# Reshaping a nanobody against a SnoaL-like protein

The surface this nanobody covers on its target, a bacterial SnoaL-like domain-containing protein, is built from two short helical stretches and their neighboring loops. Alanines and a leucine make much of it nonpolar, with polar and charged residues around the rim.

Target sequence: MALTEQKFKTWLSAYGRAWEARDGTAFAKLFADNALYYWTPFAEPKKGPAEIAAAFLAASNGQREIDFGARVLYVQAQLGAAHWSCAFTRARTGRRVHLDGVLVVQFDDGGKALSLREWWHTDER

Starting nanobody: QVQLQESGGGLVQAGGSLRLSCAVSGITFSDLNLYWYRQAPGKQRELVAIIVDKDFALYADSAKGRFTISRDNTKNTVYLQMDNLKPEDTAVYYCNAFDDDDNYWGQGTQVTVSS

Predicted structure:
Amino acid sequence: MALTEQKFKTWLSAYGRAWEARDGTAFAKLFADNALYYWTPFAEPKKGPAEIAAAFLAASNGQREIDFGARVLYVQAQLGAAHWSCAFTRARTGRRVHLDGVLVVQFDDGGKALSLREWWHTDER
Amino acid sequence: QVQLQESGGGLVQAGGSLRLSCAVSGITFSDLNLYWYRQAPGKQRELVAIIVDKDFALYADSAKGRFTISRDNTKNTVYLQMDNLKPEDTAVYYCNAFDDDDNYWGQGTQVTVSS
């Protein structure tokens, strides 16, 4: 079935809630068994929910007061693009980090991400 | 002091089975996310399996359908049951966990699968 804006918003909300809770199980369930997660354009993608969950748990370790937001930019066929932001406090330093970026997701027919690509910038104060 | 100690490796013929164990001490075990990695000679360490949030298991493609991760909270031990072993599974297998501050690794246990 084709992706709708509402289905994409629901997926983005689940993505954000999983990150805010640092919930590896919820995060893993967003992805298809053969998903490719392109964390940055410079590295090999994480392949499948196990690698994705491991990377997510490692990256979110030490983040506190996590605040995610997203706005849909584009939906057509099985593809969605969104502008997103995330702010969090590093537990080790107490510094506030702000991420601002774009993500592009390609979905399977069951609403799981097959491909997720991210581009983002960071500001830390 | 946190310690992870793997056991159960050895030499096995292709098609055989092994059960690896990792005993964990010095940290609260029951809510810990637990990982199995392996490293073959000349290759990078790769994820094999993860158990998240007590009992949600996920597997790398190379392990799906053949390996099972499990945990026993009464023994503070995580297991990797490996069935239908292949020569490509030959590697040192490492148990891993981390908390907010540190990443903990065992010393590894060798698995050798002969053809």
């Amino acid at each position: 079935m084709a992706l709708t804006e509402q289905k994409f918003k629901t997926w983005l909300s689940a993505y954000g809630r999983a990150w805010e809770a640092r919930d590896g199980t919820a995060f893993a369930k967003l992805f298809a068994d053969n998903a490719l997660y392109y964390w940055t354009p410079f590295a090999e993608p994480k392949k499948g929910p196990a690698e994705i969950a491991a990377a997510f748990l490692a990256a979110s370790n030490g983040q506190r007061e996590i605040d995610f937001g997203a706005r849909v930019l584009y939906v057509q066929a099985q593809l969605g693009a969104a502008h997103w932001s995330c702010a969090f406090t590093r537990a080790r330093t107490g510094r506030r980090v702000h991420l601002d970026g774009v993500l592009v997701v390609q979905f399977d027919d069951g609403g799981k991400a097959l491909s997720l690509r991210e581009w983002w910038h960071t500001d830390e104060r | 002091q946190v310690q992870l100690q793997e056991s159960g490796g050895g030499l096995v013929q292709a098609g055989g089975s092994l059960r690896l164990s990792c005993a964990v001490s010095g940290i609260t075990f029951s809510d810990l996310n637990l990982y199995w990695y392996r490293q073959a000679p000349g290759k990078q360490r790769e994820l094999v399996a993860i158990i998240v949030d007590k009992d949600f298991a996920l597997y790398a493609d190379s392990a799906k359908g053949r390996f099972t991760i499990s945990r026993d909270n009464t023994k503070n031990t995580v297991y990797l049951q490996m069935d239908n072993l292949k020569p490509e599974d030959t590697a040192v297998y490492y148990c891993n966990a981390f908390d907010d501050d540190d990443n903990y690794w065992g010393q590894g246990t060798q698995v050798t699968v002969s053809s």

Residues are numbered sequentially along each chain, without an antibody numbering scheme. Every structure and effect on binding here is computed rather than measured. Each trial modifies the running best, initially the starting nanobody.

## V52->H + Y59->W

In the binder's CDR2, V52 grazes target T25 and L57, and Y59 grazes target A50. With both substitutions in place, predicted binding is far weaker than for the running best. No reliable pose emerges, so the contacts cannot say which is responsible.

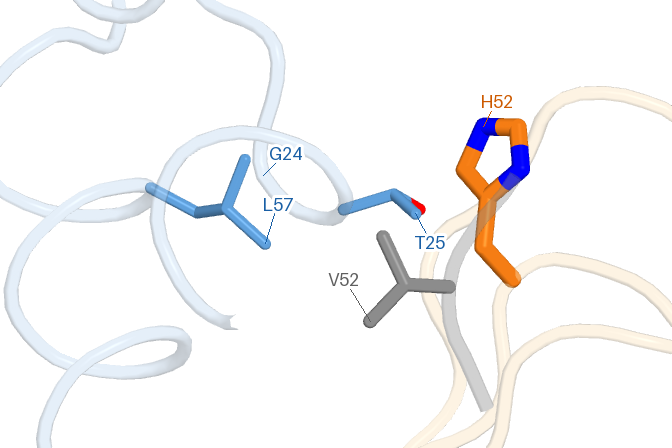
V52->H, overlaid on the earlier pose near target G24, T25 and L57, with the old side chain gray, the new one orange and target residues blue. Dashes in these pictures mark polar contacts in a single prediction; a bond that most other predictions lack is treated as absent in the text.

## D99->Q

Binder D99, in CDR3, makes a backbone hydrogen bond to target N61. The variant's modelled hold is much looser, with no dependable pose. Glutamine has the same backbone atoms, so aspartate's short, charged side chain may help shape the loop.

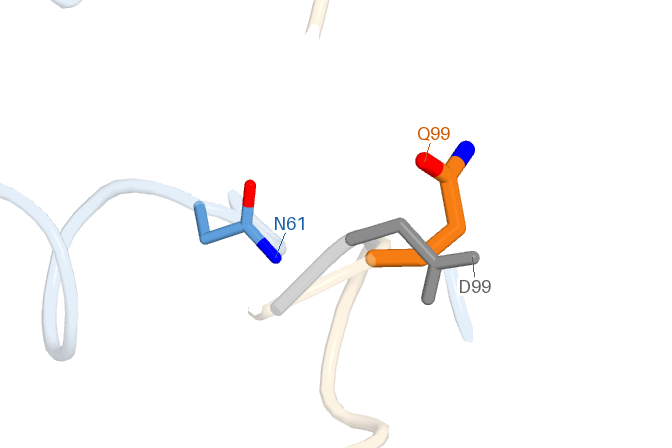
D99->Q beside target N61.

## D53->T + D100->S

Binder D53 hydrogen-bonds to target T25 but sits near the like-charged target D23. Binder D100 makes a backbone hydrogen bond to target N61 and a salt bridge to target R64. Introduce this pair and predicted binding declines steeply, leaving the pose uncertain. Serine cannot form a salt bridge, which may contribute.

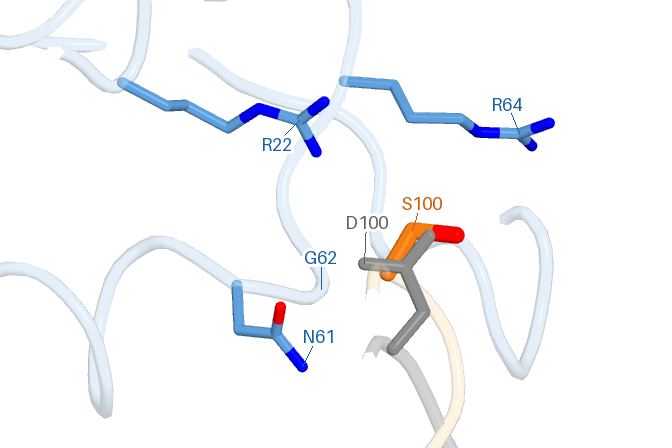
D100->S near target R22, N61 and R64.

## D53->S + L58->F

Binder D53 again starts against target T25, while binder L58 rests on target P49 and A50. Computed binding deteriorates sharply, and no convincing pose appears. Phenylalanine may fit poorly there, but the two effects cannot be separated.

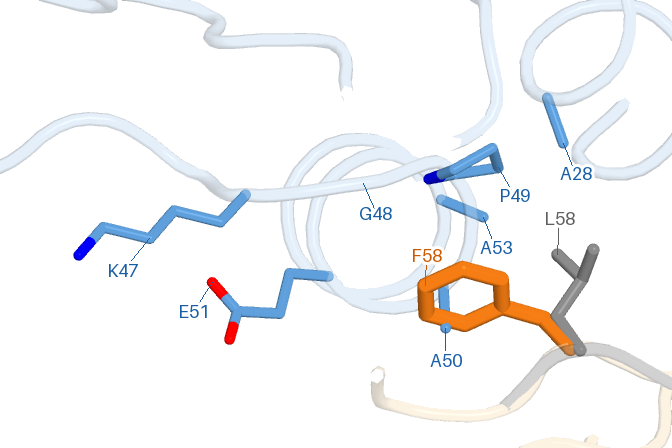
L58->F, overlaid on the earlier pose near target P49 and A50.

## V52->F

Binder V52 only just reaches target T25 and L57. With phenylalanine in place, predicted binding is far stronger, and this becomes the running best.

The ring lies against target G24 and T25. Glycine leaves the helix backbone exposed, and a flat ring plausibly covers what valine cannot reach. Binder D53 loses both its hydrogen bond and its unfavorable closeness to target D23, while binder F56 leaves target K29.

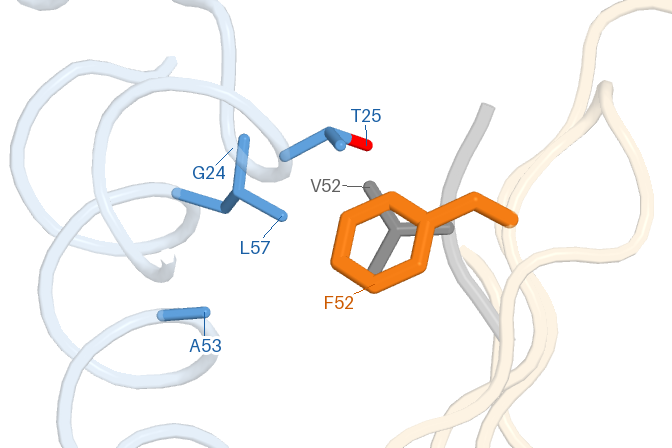
V52->F near target G24, T25, A53 and L57.

## L58->V + D100->L

Binder L58 covers target P49 and A50, and binder D100 now forms salt bridges with both target R22 and R64. Against the running best, the variant's modelled hold is far looser, with no trustworthy pose. Shortening one side chain and stripping the other's charge could each be costly.

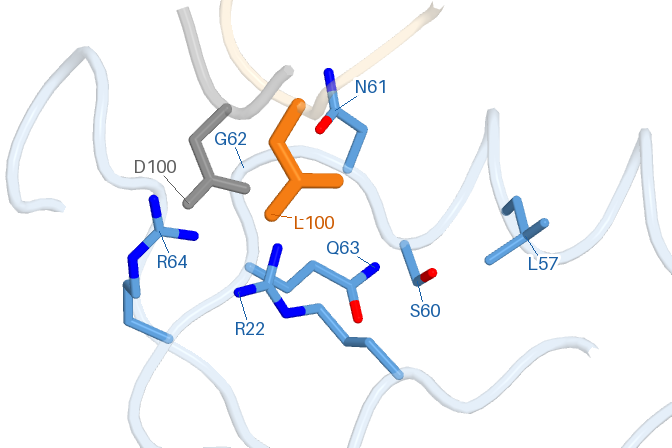
D100->L, overlaid on the earlier pose near target R22, N61 and R64.

## L58->R + F98->W

Binder L58 sits on target P49 and A50, while binder F98 in CDR3 covers target L57, A58 and N61. Introduce both substitutions and predicted binding drops heavily. The pose is unresolved, though a charged arginine seems ill suited to proline and alanine, and tryptophan may add a cost.

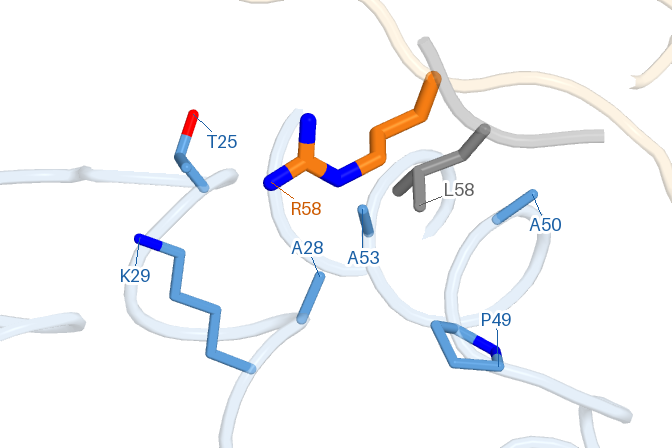
L58->R near target P49 and A50.

## F52->H + D100->E

Binder F52 lies on target G24 and T25, and binder D100 pairs with target R22 and R64. Computed binding worsens greatly, with no reliable pose. Histidine is smaller and more polar than phenylalanine, and glutamate moves the charge outward, so either could spoil the fit.

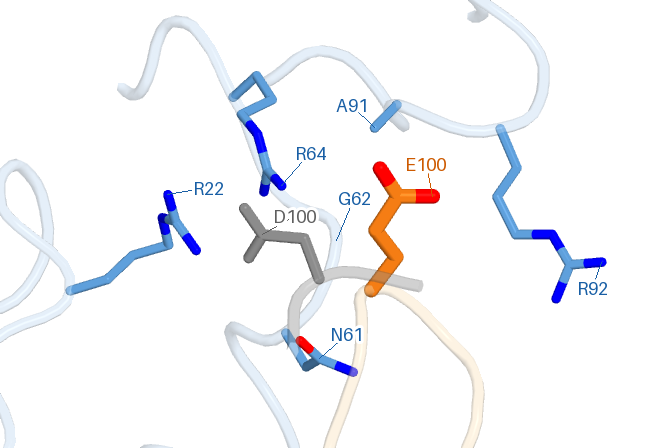
D100->E near target R22, N61 and R64.

## K54->D + Y59->P

In CDR2, binder K54 has no lasting target contact, and binder Y59 brushes target A50. With these substitutions in place, predicted binding is far stronger, and both enter the running best.

Binder D54 nestles against target T25 and hydrogen-bonds to it, a natural pairing of carboxylate and hydroxyl. P59 still only brushes target A50. Elsewhere, binder N33 gains packing against target L57, F52 against target A53 and F56 against target K29, while binder I50 leaves target A54. The loop seems to settle differently, though this trial cannot divide the credit.

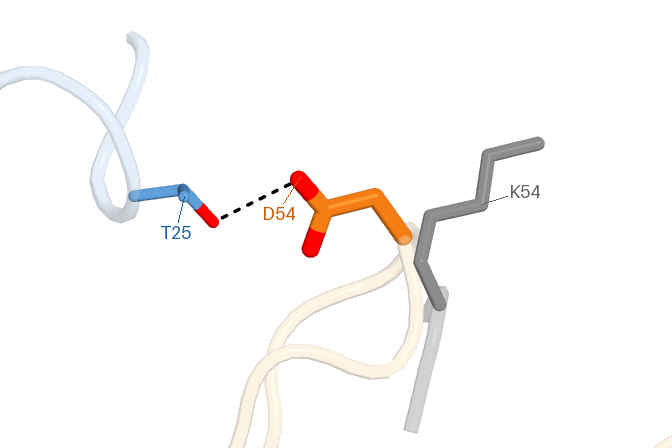
K54->D beside target T25.

## P59->Y

Binder P59 skims target A50, and this substitution restores tyrosine while keeping D54. The variant's modelled hold is much looser than the running best's.

Tyrosine also just skims target A50, so direct contact does not explain the difference. Binder I50 regains target A54, but binder N33 and D54 lose their packing against target L57 and T25, respectively. Proline evidently matters in this design, perhaps by restraining the backbone so that other residues sit well. It stays.

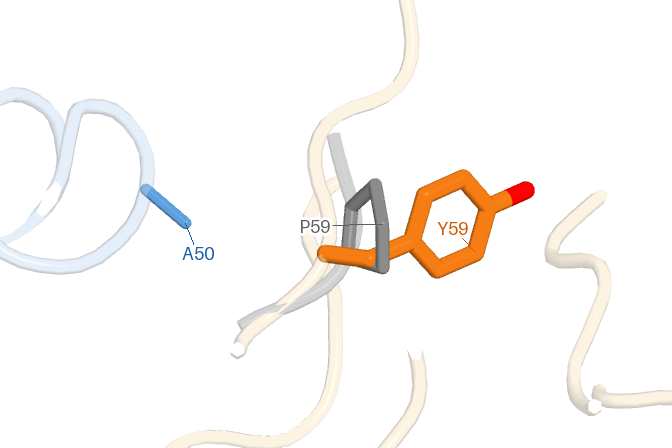
P59->Y beside target A50.

## F52->Y

Binder F52 now fits against target G24, T25, A53 and L57. Introduce tyrosine and predicted binding falls steeply, with no dependable pose. The only addition is a hydroxyl, suggesting that this snug spot lacks either the room or a hydrogen-bond partner for it.

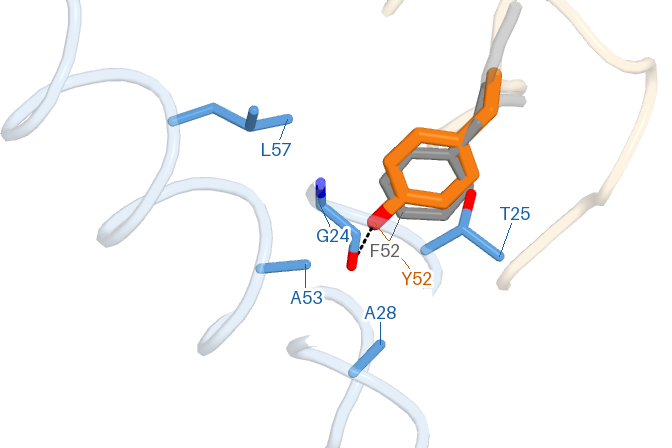
F52->Y near target G24, T25, A53 and L57.

## F52->W + D99->Q

Binder F52 fills that same spot, and binder D99 holds target N61 through a backbone hydrogen bond. Computed binding deteriorates sharply, and the pose is uncertain. Tryptophan may be too bulky, but D99->Q was already damaging alone in the starting design.

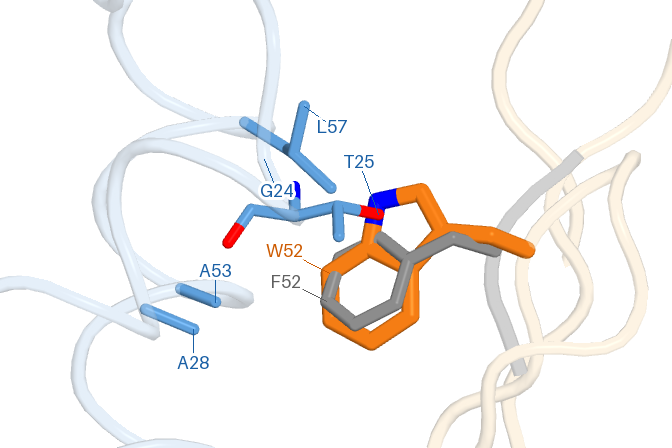
F52->W near target G24, T25, A53 and L57.

## F98->W

Binder F98 rests across target L57, A58 and N61. With tryptophan in place, predicted binding is weaker than for the running best, though the loss is milder than in earlier setbacks.

W98 keeps target A58 and N61 but loses target L57, and binder D99's backbone hydrogen bond disappears. The larger ring probably displaces CDR3.

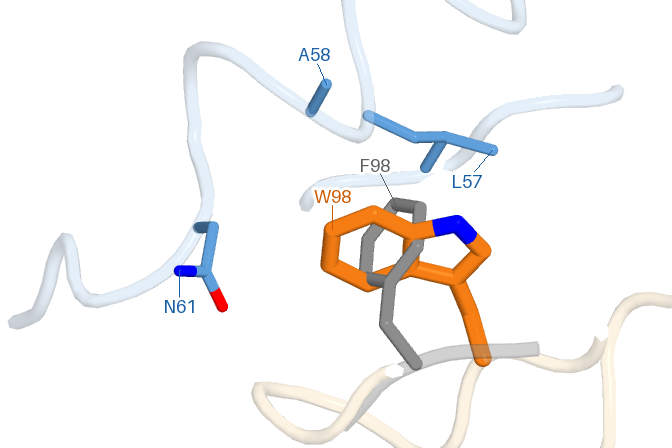
F98->W near target L57, A58 and N61.

## N33->Y

Binder N33, in CDR1, leans on target L57. The tyrosine variant's modelled hold is far looser than the running best's.

Y33 still meets target L57, and binder D101 gains a salt bridge to target R64. However, binder D54 loses its packing against target T25, and binder D99 its bond to target N61. The added bulk seems to disturb both neighboring loops, at a cost the new salt bridge does not repay.

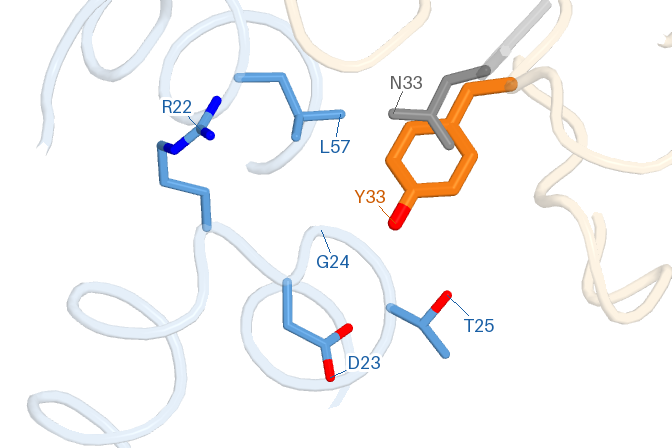
N33->Y near target G24, T25 and L57.

## N33->F

Binder N33, against target L57, now gives way to a ring without a hydroxyl. Predicted binding declines heavily, with no convincing pose. Since both aromatics fare badly, bulk or the loss of asparagine's amide is a likelier cause than tyrosine's hydroxyl.

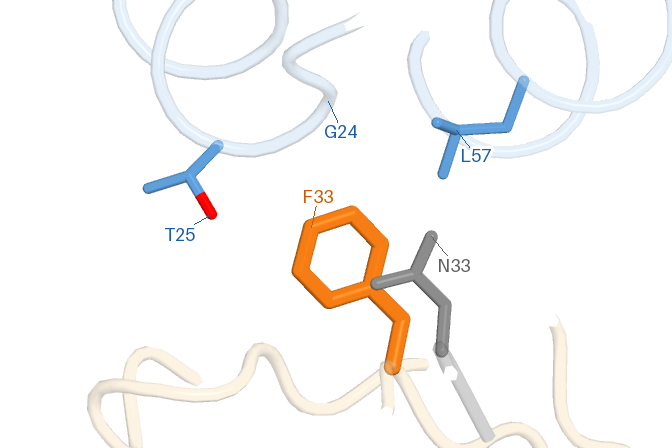
N33->F near target G24, T25 and L57.

## D99->G

Binder D99 supplies the backbone hydrogen bond to target N61. Computed binding worsens greatly with glycine, which only grazes that residue. Both a longer side chain and none at all are now disfavored, consistent with aspartate holding CDR3 in a useful shape.

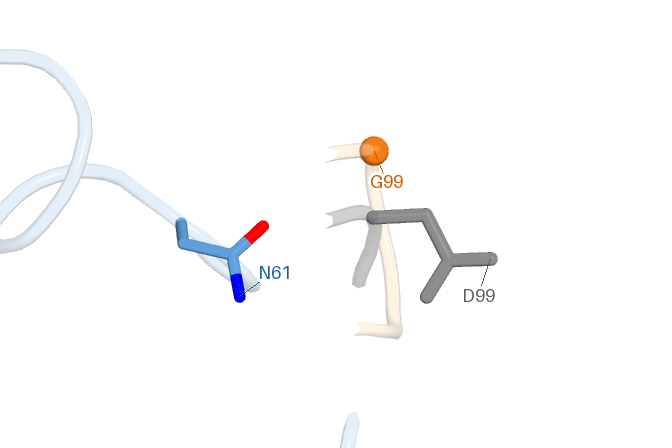
D99->G beside target N61.

## D100->Q

Binder D100 bridges target R22 and R64. With glutamine in place, predicted binding is far weaker than for the running best.

Q100 hydrogen-bonds to target R22, but both salt bridges are gone, as is binder D99's bond to target N61. A neutral amide appears a poor replacement for a short carboxylate beside two arginines.

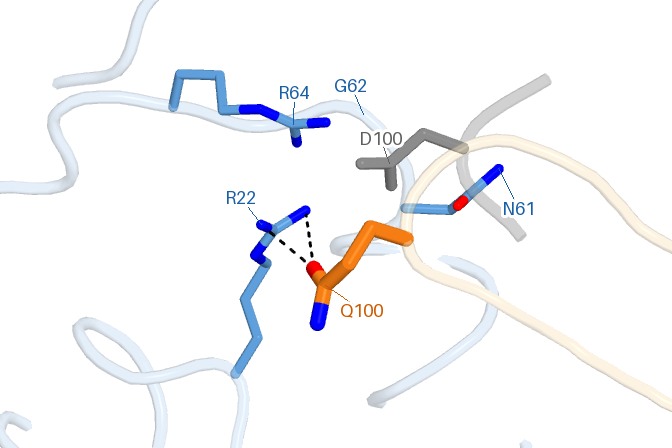
D100->Q near target R22, N61 and R64.

## F52->I + F56->D

Binder F52 covers target G24, T25, A53 and L57, while binder F56 lies along target T25 and K29. The variant's modelled hold is much looser, with no reliable pose. Aspartate could in principle pair with the lysine, but removing two rings probably sacrifices too much packing.

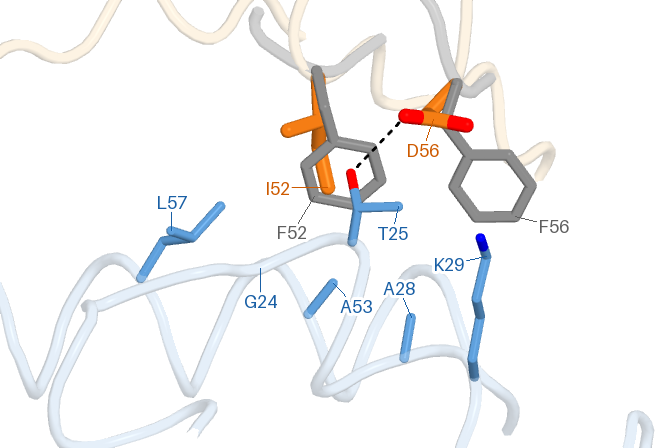
F52->I + F56->D near target G24, T25, K29, A53 and L57.

## The best design

The overall best carries V52->F + K54->D + Y59->P, all in CDR2. It has a confidently modelled interface and is predicted to bind far better than the starting nanobody.

Final sequence: QVQLQESGGGLVQAGGSLRLSCAVSGITFSDLNLYWYRQAPGKQRELVAIIFDDDFALPADSAKGRFTISRDNTKNTVYLQMDNLKPEDTAVYYCNAFDDDDNYWGQGTQVTVSS

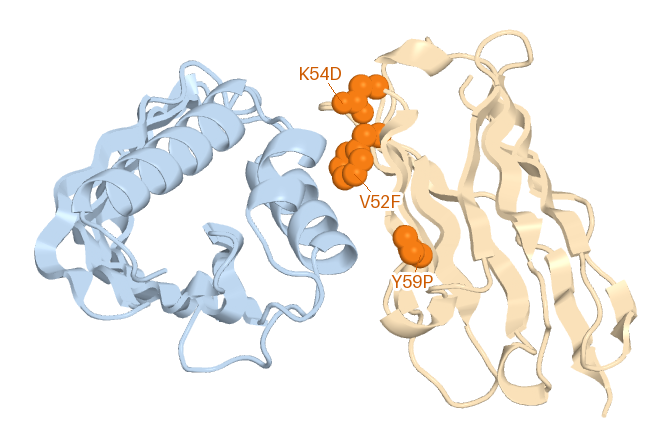
The final complex, with the target pale blue, the binder pale orange and side chains that differ from the start as orange spheres.

## What this target wants

The predictions favor closely fitted nonpolar side chains over the helices: binder F52 on target G24, T25, A53 and L57, and binder F98 on target L57, A58 and N61. Binder F56 and L58 extend that cover, though they are only changed in pairs. Binder Y35, L47 and I50 add untested contacts around target A50 and A54.

At the rim, they favor short acidic residues: binder D99 by target N61, D100 against target R22 and R64, and probably D54 on target T25, although it is never tested alone. Binder position 59 prefers proline to tyrosine despite hardly touching the target, and compact N33 suits the space beside target L57.

The changes to avoid, by these predictions, are aromatics at binder position 33, tyrosine at 52, tryptophan at 98, and replacing the aspartates at 99 and 100.